Client: The target is the DUF190 domain-containing protein from Acidianus.

Target sequence: MFSVKLLVLEDPGRLRDVFYSIEGILANICKPIRLGASYICSVSKNTLISAYLSGNLKNFQLIIEIESEDAEELTTTLDRIINELKSKGIHITLFNTSTTSL

Starting binder: MTKEELLDKLADEYAEELSKSHSKGHVRLFYRVVDKAKRLALPEMETAEEVREIAKIAYEYFKNN

In silico complex, binder last:
């Protein structure tokens, strides 16, 4: 299992609006569903995207996570998401990466 | 019964139903989505009805794909 987390670097007051924009961004890649305060989207049998707001009353963060059993699918999916986010002017940084072998 | 126990029970019931018409890989992906929901959505759920709704949404997503 390989994973990458992206952190959205936008003002806290914009994070909810960005979060709802993410549904449209994910729709270009897979069919998202909303589960509570998160979107979940199956790209393939190997690759899952989730987007969620995390934190407390003062410190919300918007996180996009990609998990894949296939490293090539992870990289391809990551590139697609980065390109979509950049095209919308949404700033991001890599937050966390891991592999099952670590 | 805790919220997590209810979701696990519902997931097992839905997974059995999915297995009648879908592959083991498809059912495994359903369980991955349920595990995500436990971490990301379940803490915000206050009632059993909310937990049942999440399980149904996940099931319908994989039933229709």
């Amino acid at each position: 299992m390989f994973s990458v987390k992206l952190l959205v670097l936008e003002d806290p007051g914009r994070l909810r609006d960005v979060f709802y924009s993410i549904e449209g961004i994910l729709a270009n890649i897979c069919k998202p569903i909303r589960l509570g305060a998160s979107y979940i989207c199956s790209v393939s049998k190997n690759t899952l995207i989730s987007a969620y707001l995390s934190g407390n009353l003062k410190n919300f963060q918007l996180i996009i996570e990609i998990e894949s059993e296939d490293a090539e699918e992870l990289t391809t999916t990551l590139d697609r998401i980065i390109n979509e986010l950049k095209s919308k002017g949404i700033h991001i940084t890599l937050f966390n990466t891991s592999t099952t072998s670590l | 019964m805790t919220k997590e126990e209810l979701l696990d029970k519902l997931a097992d019931e839905y997974a059995e139903e999915l297995s009648k018409s879908h592959s083991k890989g498809h059912v495994r992906l359903f369980y991955r989505v349920v595990d995500k929901a436990k971490r990301l959505a379940l803490p915000e759920m206050e009632t059993a009805e909310e937990v049942r709704e999440i399980a149904k949404i996940a099931y319908e997503y994989f039933k229709n794909n």

Consultant: All structures and binding effects discussed here are computed, not measured.

Client: What does R39K do to the binder?

Consultant: Computed binding is essentially unchanged. R39, on helix 2, only grazes target E67, and lysine finds no lasting partner, so little seems to be at stake. The starting design remains the current lead.

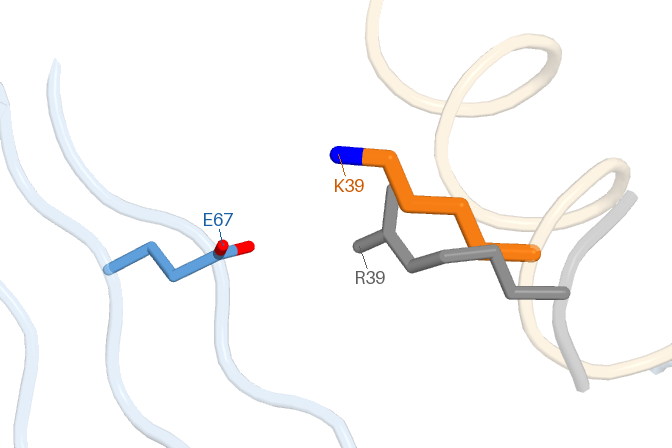
R39K near target E67, with the old side chain gray, the new one orange and target residues blue. Each close-up shows one of several predicted models, with close polar atoms joined by dashes; some don't hold up in repeat predictions, and the text doesn't count them.

Client: How about A41L+Y61V?

Consultant: That mutant is a poorer predicted binder. In the current lead, A41 on helix 2 rests against target L35, while Y61 on helix 3 touches target I33 and hydrogen-bonds to the backbone of K31 and S42. The mutant cannot be placed reliably, so contacts cannot explain the decline.

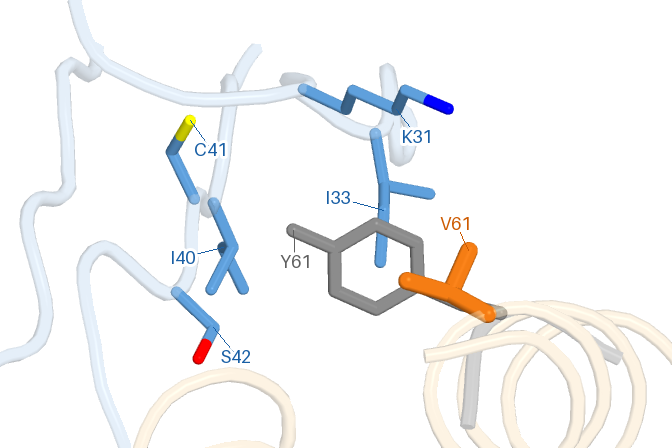
Y61V with target K31, I33 and S42.

Client: And Y61H alone?

Consultant: Computed binding goes up sharply, making this the current lead. Histidine stays against target K31 and I33 but gives up tyrosine's backbone hydrogen bonds. The smaller ring may sit more comfortably here, though the contacts don't account for so large a gain.

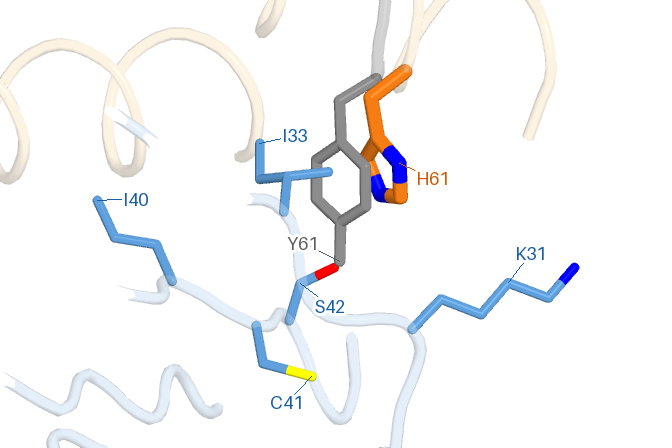
Y61H beside target K31, I33 and S42.

Client: What happens with R28Q+F62T?

Consultant: The calculation disfavors it. On helix 2, neutral glutamine loses R28's salt bridge to target E69. On helix 3, threonine loses F62's faint contact with target S42. Either loss could matter, and the pair is dropped.

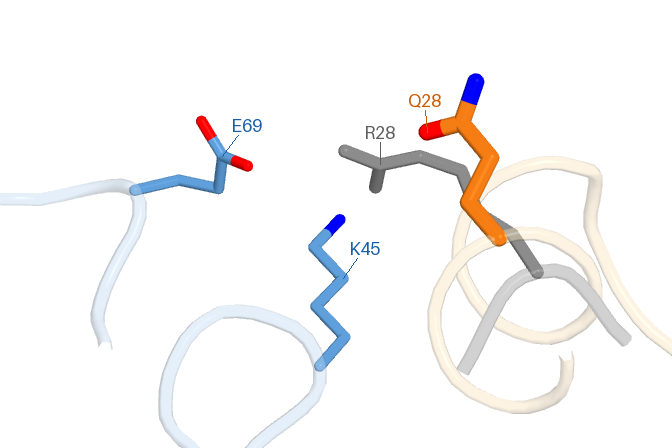
R28Q near target K45 and E69.

Client: How does H61V fare?

Consultant: It is a much poorer predicted binder, so histidine stays. Valine keeps contact with target I33 and reaches I40, but leaves K31. Binder V33 also loses target I40, which suggests that the binder settles differently in this background.

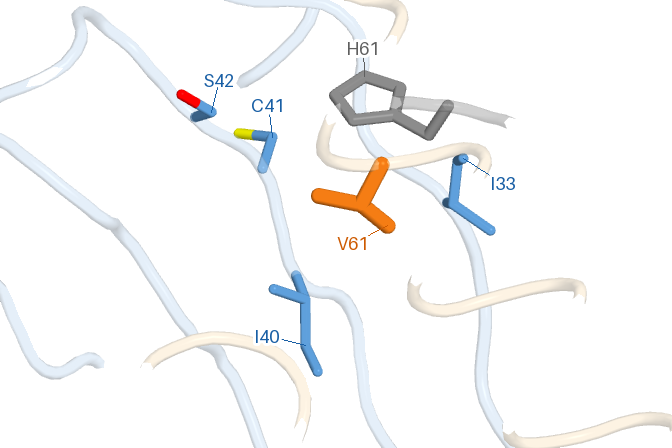
H61V with target I33, I40 and S42, the old binder overlaid on the new pose.

Client: What about L40F+A41L, on helix 2?

Consultant: Computed binding drops steeply. L40 lies against target S38 and Y52, whereas phenylalanine holds no stable contact. L41 keeps target L35 and adds G36, but binder R32 loses its hydrogen bond to the backbone of target N46. The combined bulk may displace the helix.

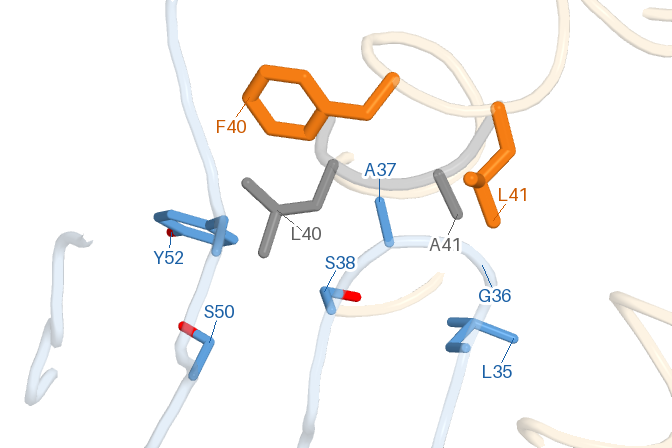
L40F+A41L with target L35, G36, S38 and Y52.

Client: And L29M+I54A?

Consultant: This pair is favored by the calculation and becomes the current lead. M29, on helix 2, retains leucine's contacts with target K45 and L48, though not S42. On helix 3, I54 brushes target L35 and G36, and alanine only L35. Binder H61 gains a hydrogen bond to the backbone of target K31. Flexible methionine and smaller alanine may together let the helices seat better.

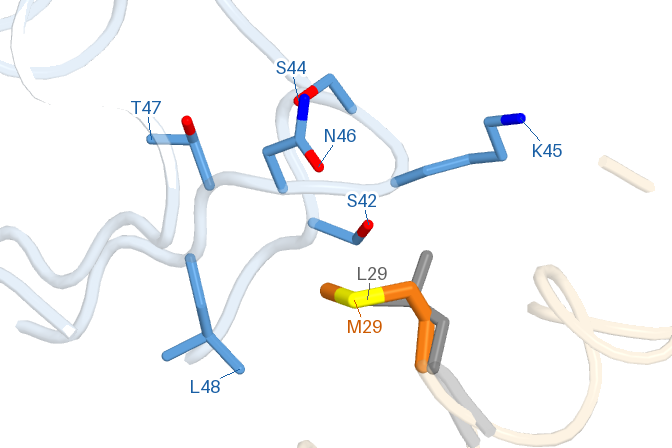
L29M among target S42, K45 and L48.

Client: What does K36Y+A41Y do?

Consultant: It is expected to hurt badly. K36, on helix 2, lays its chain across target I40, L48 and S50 and forms salt bridges with E65 and E67. Tyrosine lacks that charge, and the ring replacing A41 may crowd target L35. Both ideas are inferences, since the mutant's placement is uncertain.

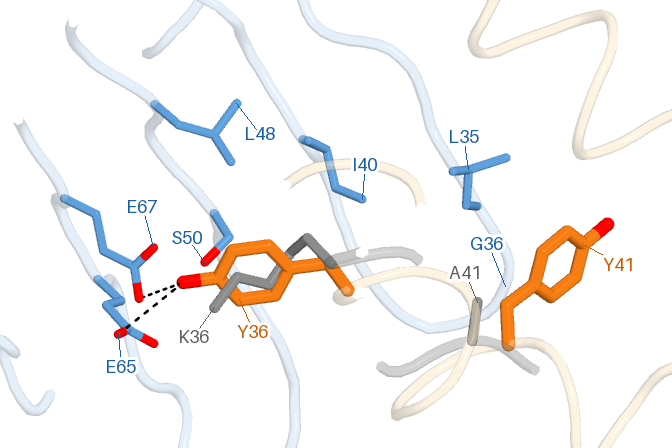
K36Y+A41Y with target L35, I40, L48, E65 and E67.

Client: And K56L?

Consultant: The calculation is indifferent. Neither side chain engages the target from this helix 3 position, and the current lead stands.

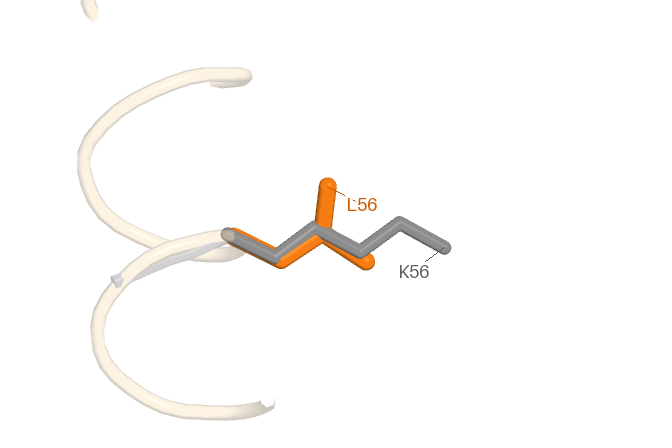
K56L, with no target residue near enough to draw.

Client: How does A58I+H61V compare?

Consultant: It is a better predicted binder, and both substitutions carry forward. On helix 3, A58 hardly reaches target I33, while isoleucine nestles against I33 and L35, a good hydrophobic match. V61 loses histidine's hydrogen bond but still touches target K31 and I33. H61V alone is strongly disfavored in the earlier background, so context matters. I58 plausibly supports it, although M29 and A54 are now present too.

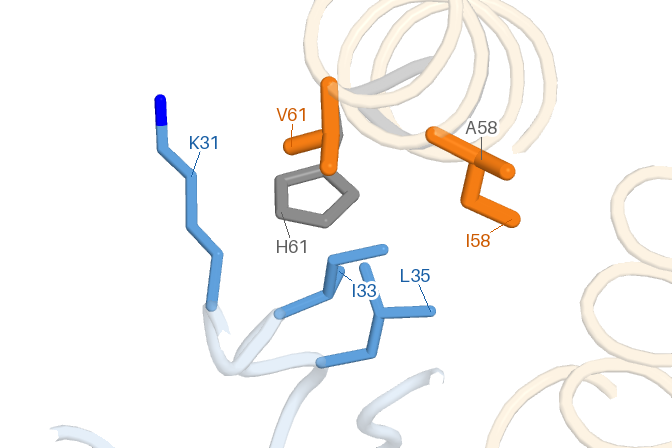
A58I+H61V with target K31, I33 and L35.

Client: What about K36R+I57W?

Consultant: Computed binding goes far down. Arginine keeps target I40, L48 and the E67 salt bridge, but loses S50 and E65. On helix 3, I57 just skims target I33, whereas tryptophan covers I33, R34 and L35. Arginine may fit less well despite its charge, or tryptophan may be too bulky; the pair doesn't separate these.

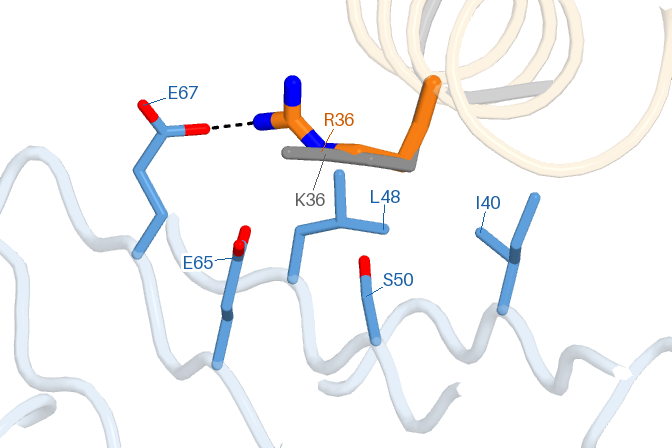
K36R among target I40, L48, S50, E65 and E67.

Client: And K3L+E44M?

Consultant: Predicted binding holds about level, so neither is kept. Position 3 on helix 1 and position 44 on helix 2 have no persistent target partner before or after, apparently leaving the new hydrophobic groups nothing to bury against.

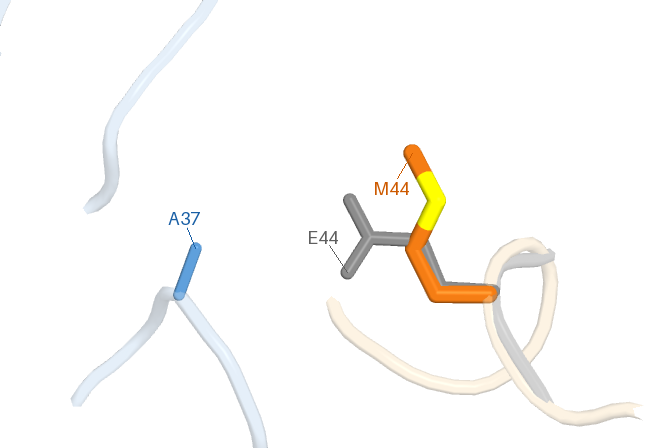
E44M near target A37.

Client: What comes of S23E+V33K?

Consultant: The calculation strongly disfavors it. S23, in a loop, hydrogen-bonds to target K45, and glutamate loses that link. V33, on helix 2, sits against target I40; lysine extends to C41, S42 and L48 as well. Burying a long, charged chain there is probably costly, though the loop substitution may share the blame.

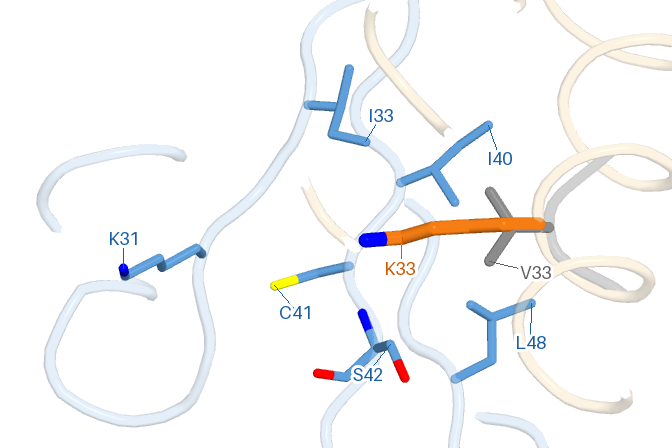
V33K with target I40, C41, S42 and L48.

Client: How about E16K+D35K?

Consultant: No real change in binding is expected, and the current lead stays. These positions, on helices 1 and 2, remain out of contact with either charge. Binder R39 gains a salt bridge to target E65, without evident benefit.

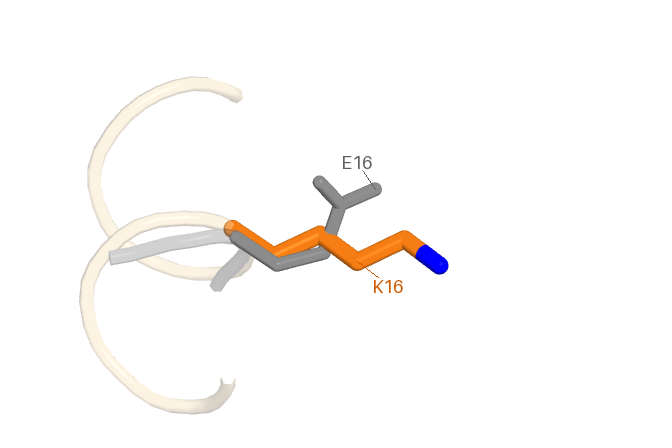
E16K, with no target residue within drawing range.

Client: And G25A+V33F?

Consultant: That makes a far poorer predicted binder. On helix 2, alanine firms up glycine's slight contact with target K45, and phenylalanine spreads beyond target I40 to I33, C41 and L48. Meanwhile binder I58 loses target I33, and binder V61 loses target K31. The ring may gain its contacts by pushing helix 3 aside.

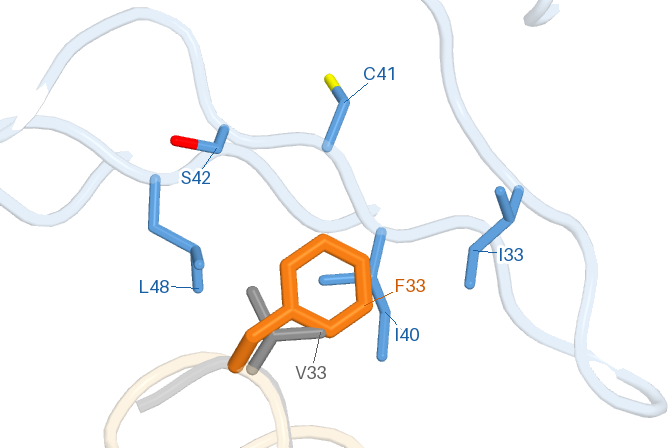
V33F among target I33, I40, C41 and L48.

Client: What does L40N+F62V do?

Consultant: Computed binding falls a long way. Asparagine keeps target Y52 but loses S38, and valine gives up F62's light touch on target I33 and S42. Binder K36 also slips off target I40 and L48. Both substitutions remove hydrophobic surface, which may loosen the fit.

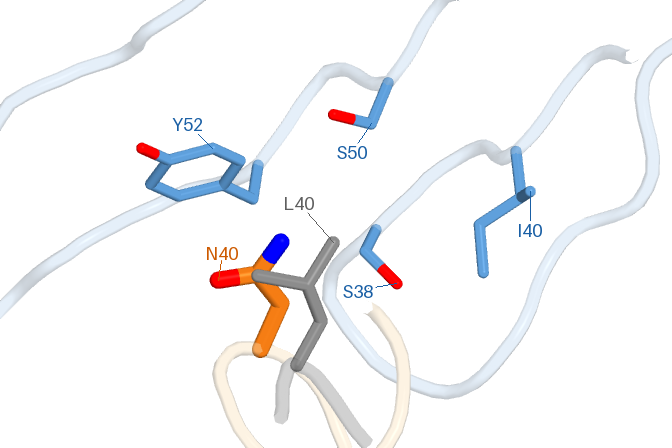
L40N near target S38, I40 and Y52.

Client: What about M29T+R32M?

Consultant: It is expected to hurt a great deal. In the current lead, M29 spans target S42, K45, N46, T47 and L48; the shorter threonine reaches only K45. R32, also on helix 2, touches target M1, hydrogen-bonds to the N46 backbone and forms a salt bridge with E69. Methionine trades all that for contact with target L48. Lost reach and lost polar bonds could both contribute.

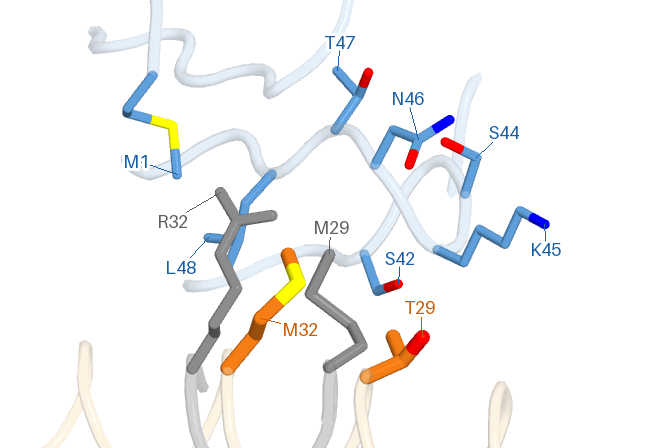
M29T+R32M with target M1, K45, N46 and L48.

Client: And R32M+K36A?

Consultant: Computed binding goes down. M32 lies against target K45, T47 and L48, and A36 still meets target I40 and L48. However, the original side chains' salt bridges to target E65, E67 and E69 are gone. Nonpolar contact seems an incomplete replacement beside this acidic patch.

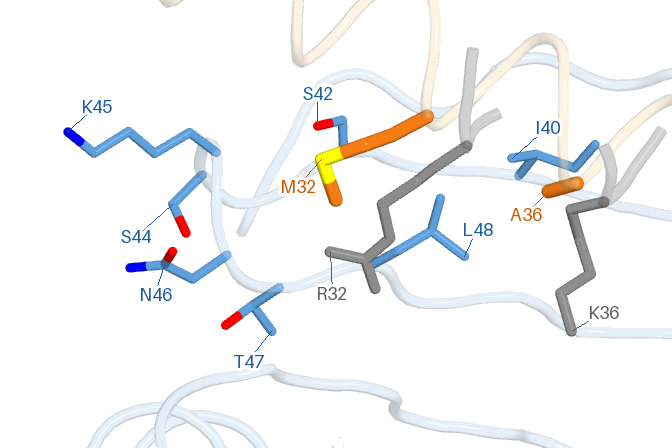
R32M+K36A with target I40, K45, T47 and L48.

Client: How does R32H+I58P fare?

Consultant: It is heavily disfavored by the calculation. Histidine touches target M1 and L48 and hydrogen-bonds to E67, but lacks arginine's links to N46 and E69. Proline keeps target I33, loses L35 and, having no backbone amide hydrogen, may distort helix 3. Neither effect is isolated.

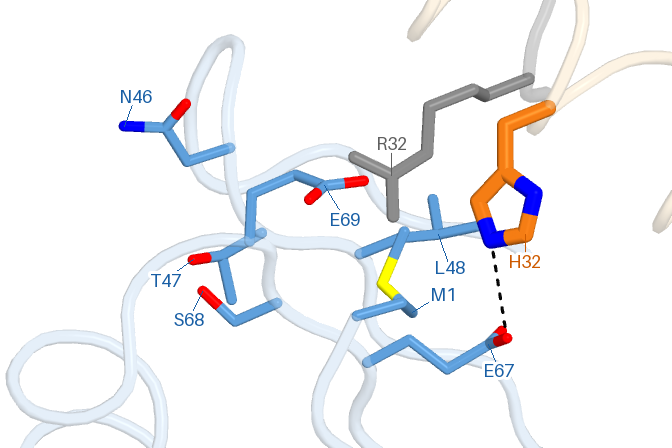
R32H among target M1, N46, L48, E67 and E69.

Client: Which design ranks highest overall?

Consultant: The one carrying L29M+I54A+A58I+H61V. It is a far better predicted binder than the start, and its interface is modelled with confidence.

Its sequence: MTKEELLDKLADEYAEELSKSHSKGHVRMFYRVVDKAKRLALPEMETAEEVREAAKIIYEVFKNN

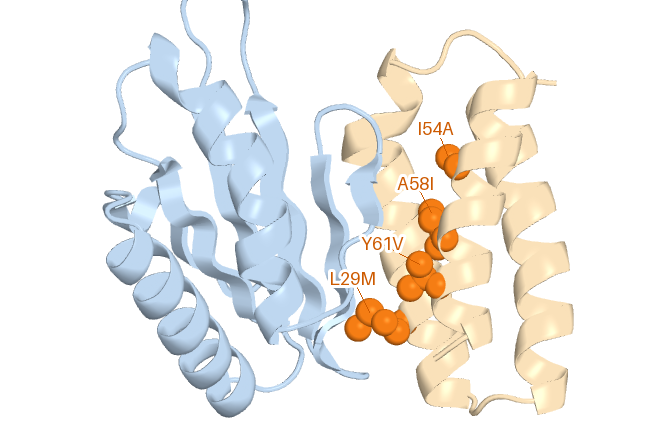
The whole final complex, with the target pale blue, the binder pale orange and side chains that differ from the start as orange spheres.

Client: What does this target want from a binder?

Consultant: The predictions favor closely fitted hydrophobic side chains on the target's strands, with positive charges facing its glutamates. On binder helix 2, that means K36 reaching target E65 and E67, and R32 linking to target E69 and the N46 backbone. Long, flexible M29 follows the target from K45 to L48, while polar S23 in the binder's loop hydrogen-bonds to target K45.

Modest nonpolar side chains suit the rest: V33 on target I40, L40 on target S38 and Y52, and small A41 on target L35. Helix 3 covers target K31, I33 and L35 with I58 and V61. With alanine at binder position 58, histidine is much preferred at 61, so those positions are best chosen together.

The calculation disfavors mutants that add bulk at binder positions 33 or 41, put a charge at 33, replace R32, K36 or L40, or place proline in helix 3. Those warnings come from paired substitutions, so individual blame is uncertain. Changing charge or hydrophobicity at positions away from the target is expected to do little.